Side-chain replacements in a minibinder against a Micrococcales ATPase-domain protein

The starting design is an 80-residue helical minibinder, modelled against a histidine kinase/HSP90-like ATPase domain-containing protein from Micrococcales. All structures and outcomes here are computed predictions, and none has been checked by experiment.

Target sequence: MEDTVVQSSDEVAPRPQTDAGIPSSRPPERFRPVRSWQLDSVTDLARVRRELLAEITAPHAEPQESLGRVPENMVLVASELATNALQHGLPPTVLSLSADDLDYLLDVCDTDLETTPVLAGERPSGAGGFGLLIAHRLSQEVGWYTTDETKHVWATFPAQR

Starting binder sequence: MITEEDLELYLPGYDREEQKRITFRKYKILVKFLNSPERGPLFDPNSPYYRAAYDKEVALAKVLGIYEEAEEWRREYRRR

The predicted pose of the binder on its target:
Amino acid sequence: MEDTVVQSSDEVAPRPQTDAGIPSSRPPERFRPVRSWQLDSVTDLARVRRELLAEITAPHAEPQESLGRVPENMVLVASELATNALQHGLPPTVLSLSADDLDYLLDVCDTDLETTPVLAGERPSGAGGFGLLIAHRLSQEVGWYTTDETKHVWATFPAQR
Amino acid sequence: MITEEDLELYLPGYDREEQKRITFRKYKILVKFLNSPERGPLFDPNSPYYRAAYDKEVALAKVLGIYEEAEEWRREYRRR
């Protein structure tokens, strides 16, 4: 395990020009499905944001202050990831919420197996790219993976303080 | 050249007040990142792509009429 000293150098590490994005990985397997939304177009986003917020806050019955800004951060990240998939991916686009006792998992998928997610530093025009930096900054962990038919971008958030 | 017609491209499915709020939040996140960048190989704060992202959020803030408020926040943040 000692021949791979990744992240030991934090100032001049060579960055692949094509791989400056989120590392490929699968989310932890401990989450249970809560709800999924299929988005056909950006016109679904307002409804999906409201319904996602409701799913996150309903189990607590209490003020969102027990989670701090987590519900707002989750809705923003979900919106940025879904917008990326709708604008740059291939349909269908599906947002999924999963949870366990400690954490939430958001997963956005589409069928574009050709492109990898990129962080905001990769796209000069800025279309869609900055959203992934936001996901990285606001979540506990963010990653992506593919199956034979789908590409997934996912992020985790605390469900408890 | 970001104009009013581009708002739905960059901020889809939000009403105007939400577009302002979300743009302000994204501007703050970017300003904080540029002033205290994460360490690690994934984020080079000197990359020209972050300057381009900053310019886009500024252009959106100007179209939405919130740029002066955003700049006032940035000046106060930098005085901390």

The binder's first helix and following loop lie against target Val42, Leu45, Arg49, Ser79 and Gln87. Its second helix runs from target Asn73, Leu76 and Glu80 to the target helix carrying Phe130, Leu133, Ile134 and Arg137. The next loop and third helix reach target Ala20, Phe130, Leu133 and the stretch from Leu119 to Pro124. Each candidate is built from and compared with the template, the best design so far. Replacements always refer to binder positions.

Candidate 1. Y50H replaces a third-helix tyrosine that rests on target Ala120 and Gly121. The prediction is about level, and the template stays. His50 finds no steady partner, and binder Ile29 and Phe43 lose touch with target Ile134 and Leu119, respectively. The tyrosine's contacts apparently contribute little in this setting.

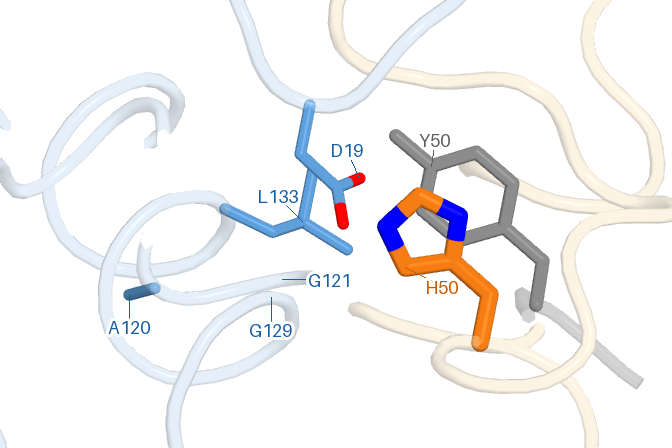
Y50H near target Ala120, Gly121 and Leu133, with the old side chain gray, the new one orange and target residues blue. Throughout, dashed lines are the polar contacts of just the one model drawn; the text counts only contacts that most of the models share.

Candidate 2. Y14D changes a loop tyrosine that lies against target Arg49 and hydrogen-bonds to target Ser79. It comes out behind in the prediction and is dropped. Asp14 forms a salt bridge with target Arg49, but the pose shifts and binder Gly13 loses its backbone hydrogen bond to that arginine. The charge pair seems a poor substitute for a broad ring.

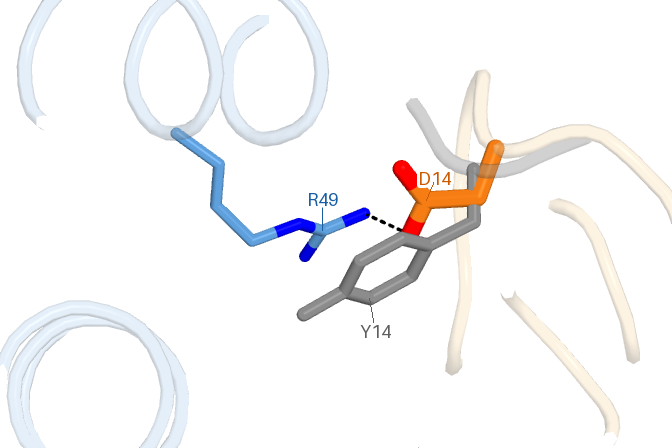
Y14D beside target Arg49, with the old binder laid onto the new pose.

Candidate 3. Y49R and A53N come together in the third helix, where Tyr49 touches target Gly121 and Pro124 and Ala53 has no steady contact. The pair comes out ahead, and both replacements enter the template. Binder Arg49 lies along target Ala120 and Gly121, while Asn53 reaches target Gly129 and Phe130. Glycines leave backbone accessible, which may suit these polar side chains, but neither replacement can be credited alone.

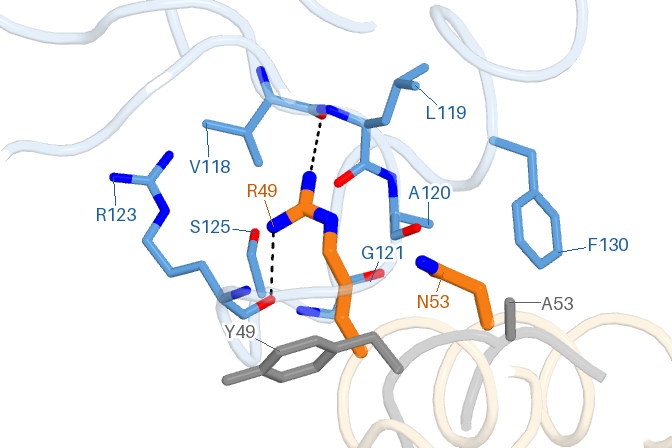
Y49R and A53N with target residues including Ala120, Gly121, Arg123, Gly126 and Phe130.

Candidate 4. K26H replaces a second-helix lysine that forms a salt bridge with target Glu80 and leans on target Ile134. The candidate falls far behind and is discarded. No reliable placement emerges, so its contacts cannot be read. Histidine is shorter and mostly uncharged, and probably cannot both cover the isoleucine and pair with the glutamate.

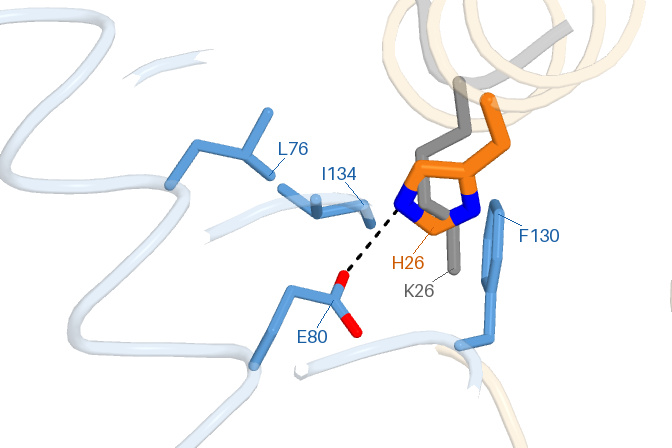
K26H among target Leu76, Glu80, Phe130 and Ile134.

Candidate 5. L42Y enlarges a residue in the loop between the second and third helices, where leucine touches target Ala20. The predicted result hardly moves, so Leu42 stays. Tyr42 meets target Pro23 instead, and binder Phe43 picks up target His136. This looks like an even exchange of small contacts.

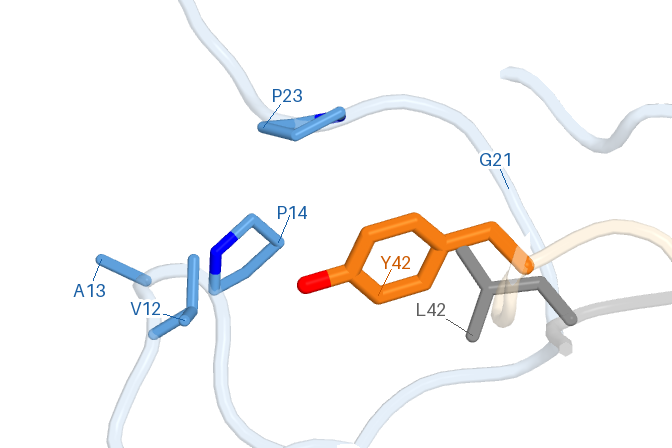
L42Y near target Pro14, Gly21 and Pro23, with the old binder laid onto the new pose.

Candidate 6. F33H alters a second-helix phenylalanine that sits against target Leu133 and Arg137. The prediction puts it ahead, and it becomes the template. His33 keeps the same partners, while binder Phe43 trades target Leu119 for His136. A smaller, more polar ring may better suit a spot between a leucine and a charged arginine, although no new hydrogen bond appears to support that idea.

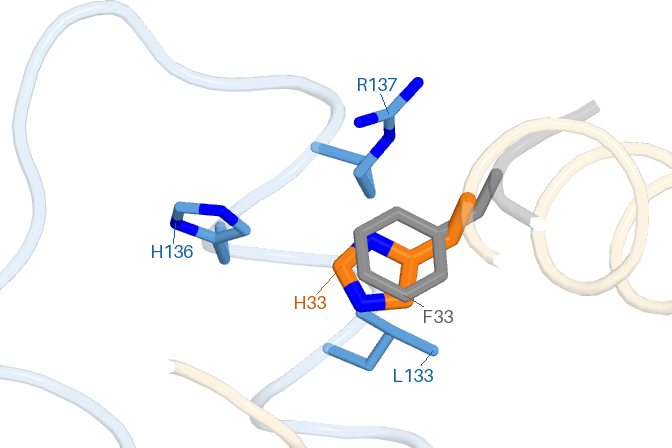
F33H beside target Leu133, His136 and Arg137.

Candidate 7. R39K exchanges one positive side chain for another at a loop position with no steady target contact. This candidate comes out ahead, and Lys39 is carried forward. The lysine also stays clear of the target. Nearby, however, binder Glu38 now touches and hydrogen-bonds to target His136, and binder Leu42 reaches target Leu132. The benefit is probably indirect, through the way the loop settles.

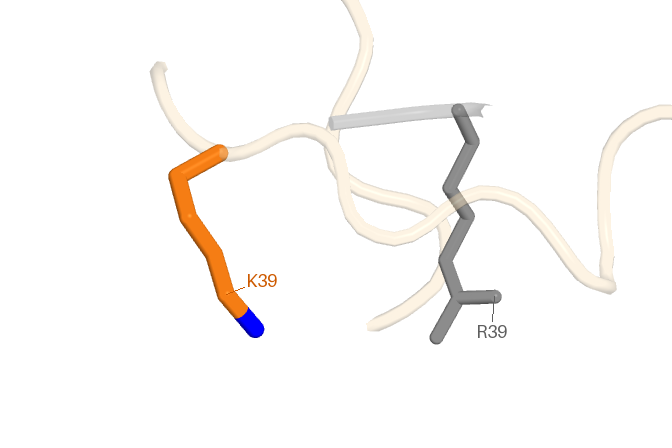
R39K, with the old binder laid onto the new pose and no target residue close enough to be drawn.

Candidate 8. L30H puts a polar ring in place of a second-helix leucine that touches target Phe130. It finishes behind the template and is not kept. His30 still meets Phe130, and binder His33, Ser36 and Glu38 gain polar links to target Arg137. However, binder Phe43 leaves target Leu132, and binder Arg49 loses a hydrogen bond to the backbone of target Arg123. Leucine is likely the better hydrophobic partner for Phe130, and the added polar links do not compensate.

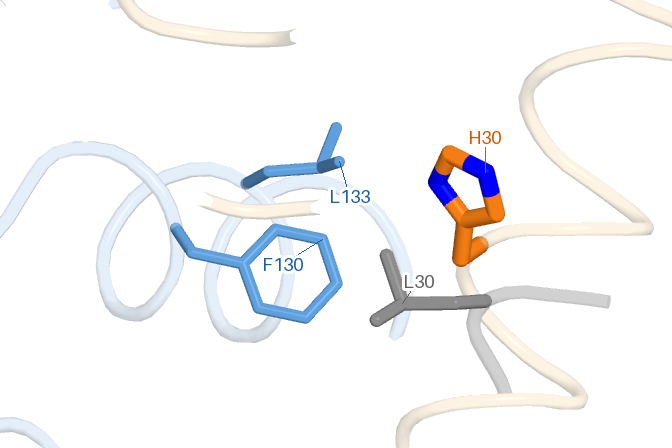
L30H next to target Phe130 and Leu133.

Candidate 9. H33Y revisits the histidine lying against target Leu133 and Arg137. The prediction places it far behind, so His33 remains. Tyr33 keeps only Arg137, the pose shifts, and the contacts of binder Glu38 with target His136 and binder Leu42 with target Leu132 disappear. With histidine ahead of phenylalanine and tyrosine far behind histidine, limited room is a more plausible explanation than polarity alone.

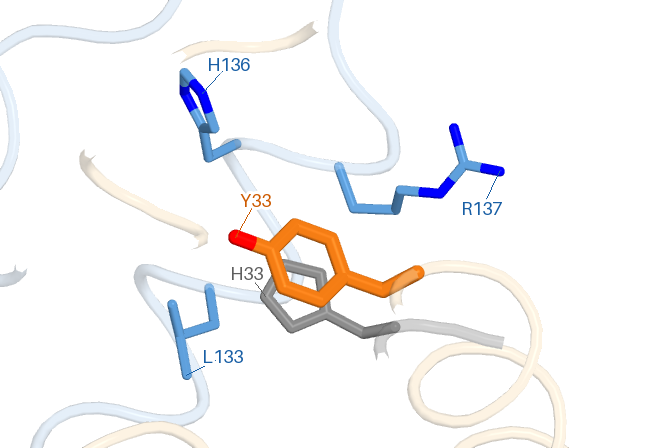
H33Y with target Leu133, His136 and Arg137.

Candidate 10. E57R reverses the charge of a third-helix glutamate that rests against target Phe130. It comes out far behind and is set aside. Arg57 still touches Phe130, but binder Glu38 and Leu42 lose target His136 and Leu132, respectively. The local contact does not explain the drop. Extra length or positive charge may disturb the way the binder sits.

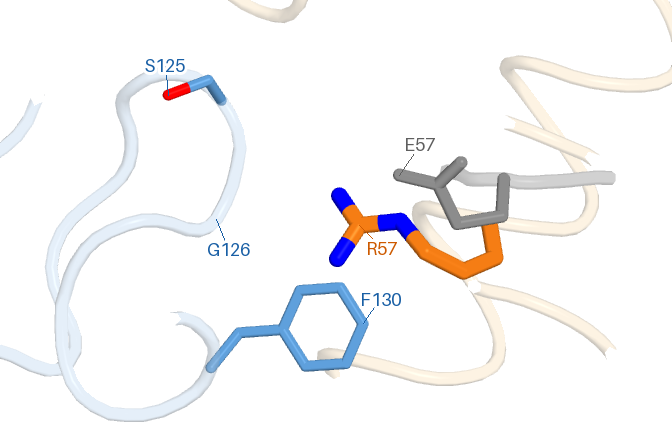
E57R near target Ser125, Gly126 and Phe130.

Candidate 11. Y14L puts a branched hydrophobic side chain in place of the tyrosine, which in this template lies against target Arg49. The candidate trails by a wide margin, and Tyr14 stays. Leu14 still touches that arginine, while the binder's own Arg49 loses its hydrogen bond to the backbone of target Arg123. Since aspartate also falls behind here, the aromatic ring may be what matters, offering the target arginine a flat, electron-rich face.

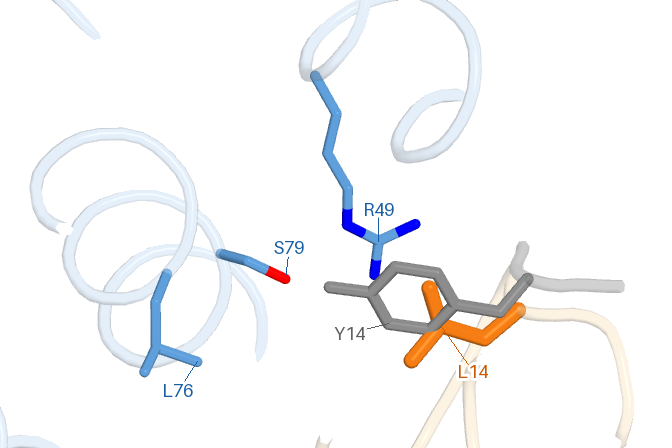
Y14L among target Arg49, Leu76 and Ser79.

Candidate 12. L9I and I29L swap leucine and isoleucine at separate sites. Leu9, in the first helix, hydrogen-bonds through its backbone to target Gln87, and Ile29, in the second, touches target Ile134, Arg137 and Leu138. Together they leave the prediction essentially unchanged, and neither is adopted. Ile9 keeps the backbone bond, Leu29 keeps Ile134 and Leu138 but not Arg137, and binder Leu42 gains target Ile22. Both sites seem to accept a similar hydrophobic shape, though opposing effects could cancel.

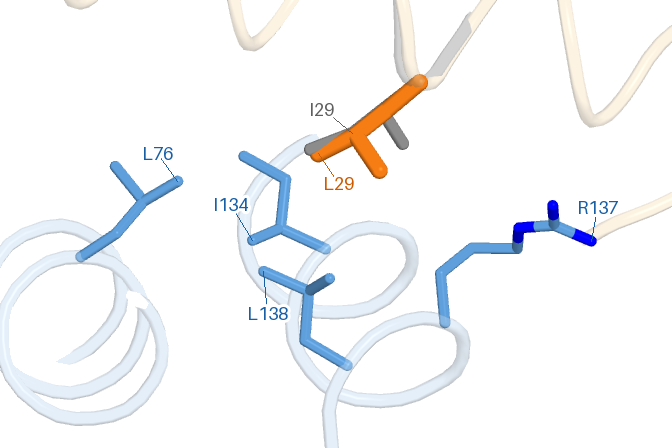
I29L with target Leu76, Ile134, Arg137 and Leu138.

Candidate 13. K32Y and N53W introduce aromatic rings where second-helix Lys32 only grazes target Arg137 and third-helix Asn53 touches target Phe130. The result is roughly a tie, and the template stands. Tyr32 reaches target Leu67 and Arg137. Trp53 spreads over target Gly126, Gly129, Phe130 and Leu133 and hydrogen-bonds to the Gly126 backbone. Meanwhile, binder Leu42 loses target Leu132, and binder Arg49 loses its bond to target Arg123, which may offset the added surface.

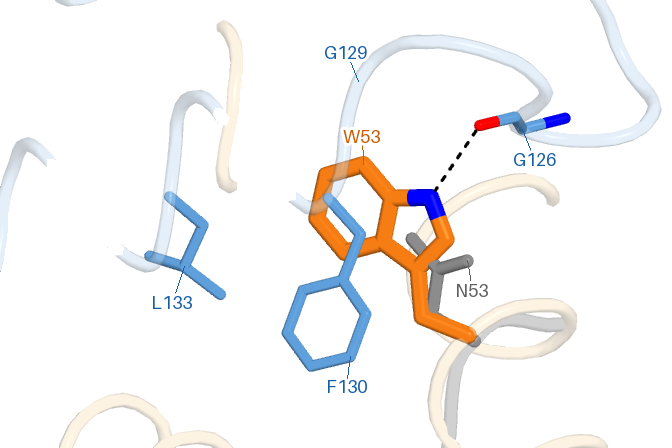
N53W against target Gly126, Gly129, Phe130 and Leu133.

Candidate 14. F43H changes the loop phenylalanine nestled among target Gly21, Ile22, Leu132, Leu133 and His136. It comes out behind in the prediction and is left out. His43 holds no steady contact, and the neighbouring binder Glu38 and Leu42 lose packing as well. This largely nonpolar patch appears to need a more hydrophobic ring, unlike the site at binder position 33.

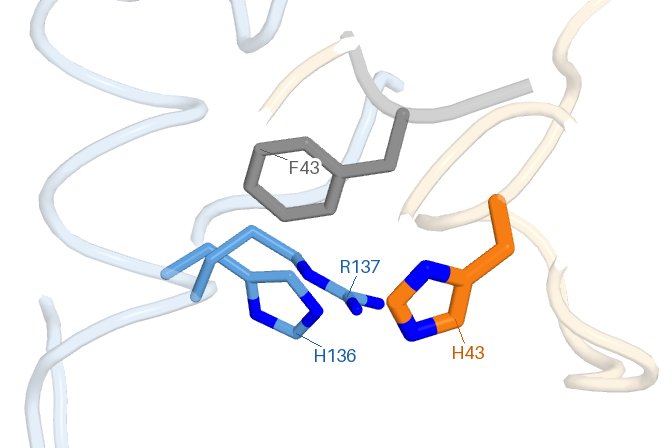
F43H near target His136 and Arg137, with the old binder laid onto the new pose.

Candidate 15. L9I returns, this time with F43M, altering the leucine whose backbone bonds to target Gln87 and the phenylalanine in that same nonpolar patch. The template stays ahead, so neither is kept. Ile9 preserves the bond, while Met43 touches only target Leu133 and His136. Binder His33 and Glu38 gain polar links to target Arg137. Methionine's narrower coverage is the likelier cause of the drop, although this pairing does not isolate it.

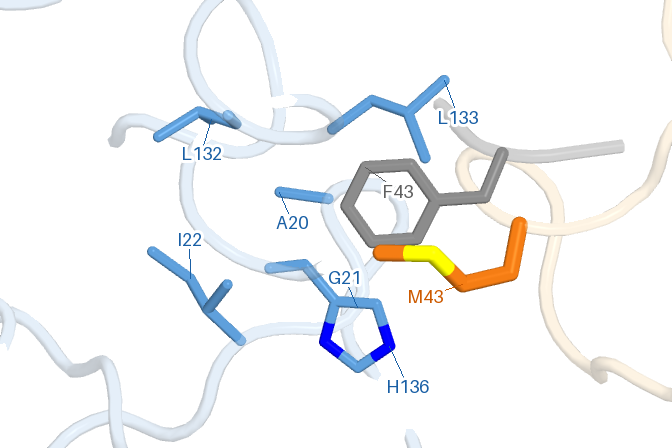
F43M with target Gly21, Ile22, Leu132, Leu133 and His136.

Candidate 16. L9V shortens the first-helix leucine whose backbone hydrogen-bonds to target Gln87. The prediction shows no real difference, and Leu9 is retained. Val9 makes the same bond, and binder His33 gains one to target Arg137. A contact made through the backbone presumably depends little on which aliphatic side chain is attached.

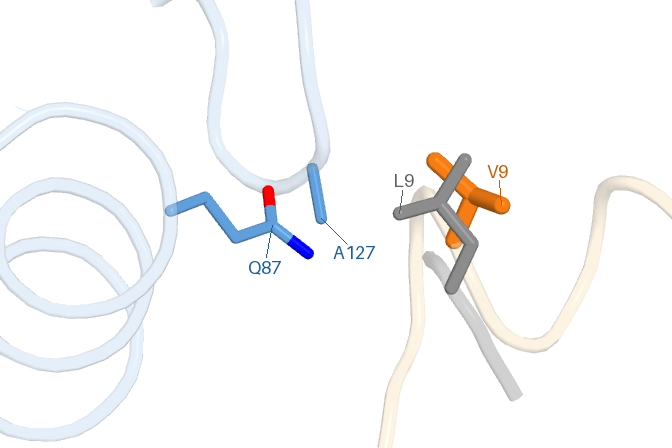
L9V near target Gln87 and Ala127.

Candidate 17. F43E places a negative charge where the phenylalanine meets target Gly21, Ile22, Leu132, Leu133 and His136. This candidate lands behind and is not carried forward. Glu43 finds no steady partner and the pose shifts, parting binder His33 from target Arg137 and binder Glu38 from target His136. Burying a carboxylate among nonpolar residues is costly, which fits the apparent preference here for a broad hydrophobic ring.

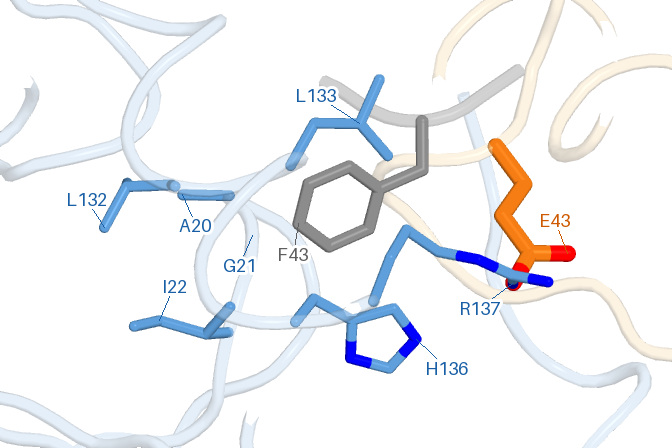
F43E with target Gly21, Ile22, Leu132, Leu133, His136 and Arg137.

The best design overall is candidate 7, which carries F33H, R39K, Y49R and A53N. It comes out far ahead of the starting design in the prediction, and its interface is modelled with confidence.

Final binder sequence: MITEEDLELYLPGYDREEQKRITFRKYKILVKHLNSPEKGPLFDPNSPRYRANYDKEVALAKVLGIYEEAEEWRREYRRR

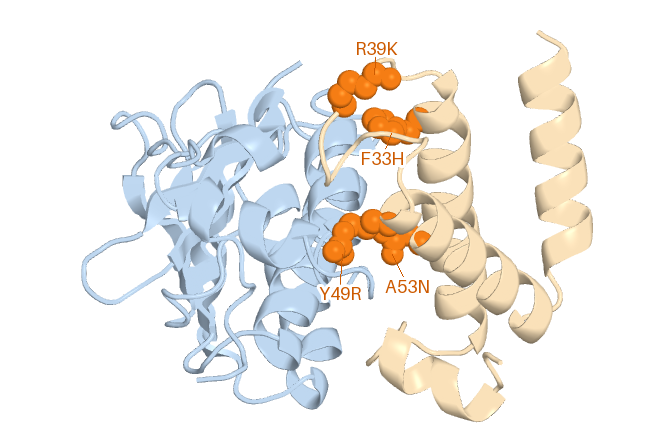
The whole final complex, with the target pale blue, the binder pale orange and the side chains that differ from the start as orange spheres.

The predictions favor a binder that covers the target helix from Phe130 to Leu138 with well-fitted, mostly hydrophobic side chains. That means phenylalanine at binder position 43 for the patch around target Leu132, Leu133 and His136, leucine at 30 against target Phe130, and an aliphatic residue at 29 against target Ile134 and Leu138. At position 33, between target Leu133 and Arg137, the compact histidine does best of the rings tried.

Around this core, the predictions favor Lys26 for its salt bridge to target Glu80, Tyr14 against target Arg49, and Glu57 beside target Phe130. Binder Arg49 and Asn53 are favored as a pair, and in the final model the arginine hydrogen-bonds to the backbone of target Ala120, Gly121, Arg123 and Gly126. Lys39 appears to help indirectly, by letting binder Glu38 meet target His136. Positions 9, 42 and 50 tolerate the replacements tried.

The changes to avoid, on these predictions, are histidine at 26 or 30, tyrosine at 33, arginine at 57, and loss of the aromatic ring at 14 or the phenylalanine at 43. New salt bridges or larger side chains bring no dependable predicted gain when existing contacts are given up to make them.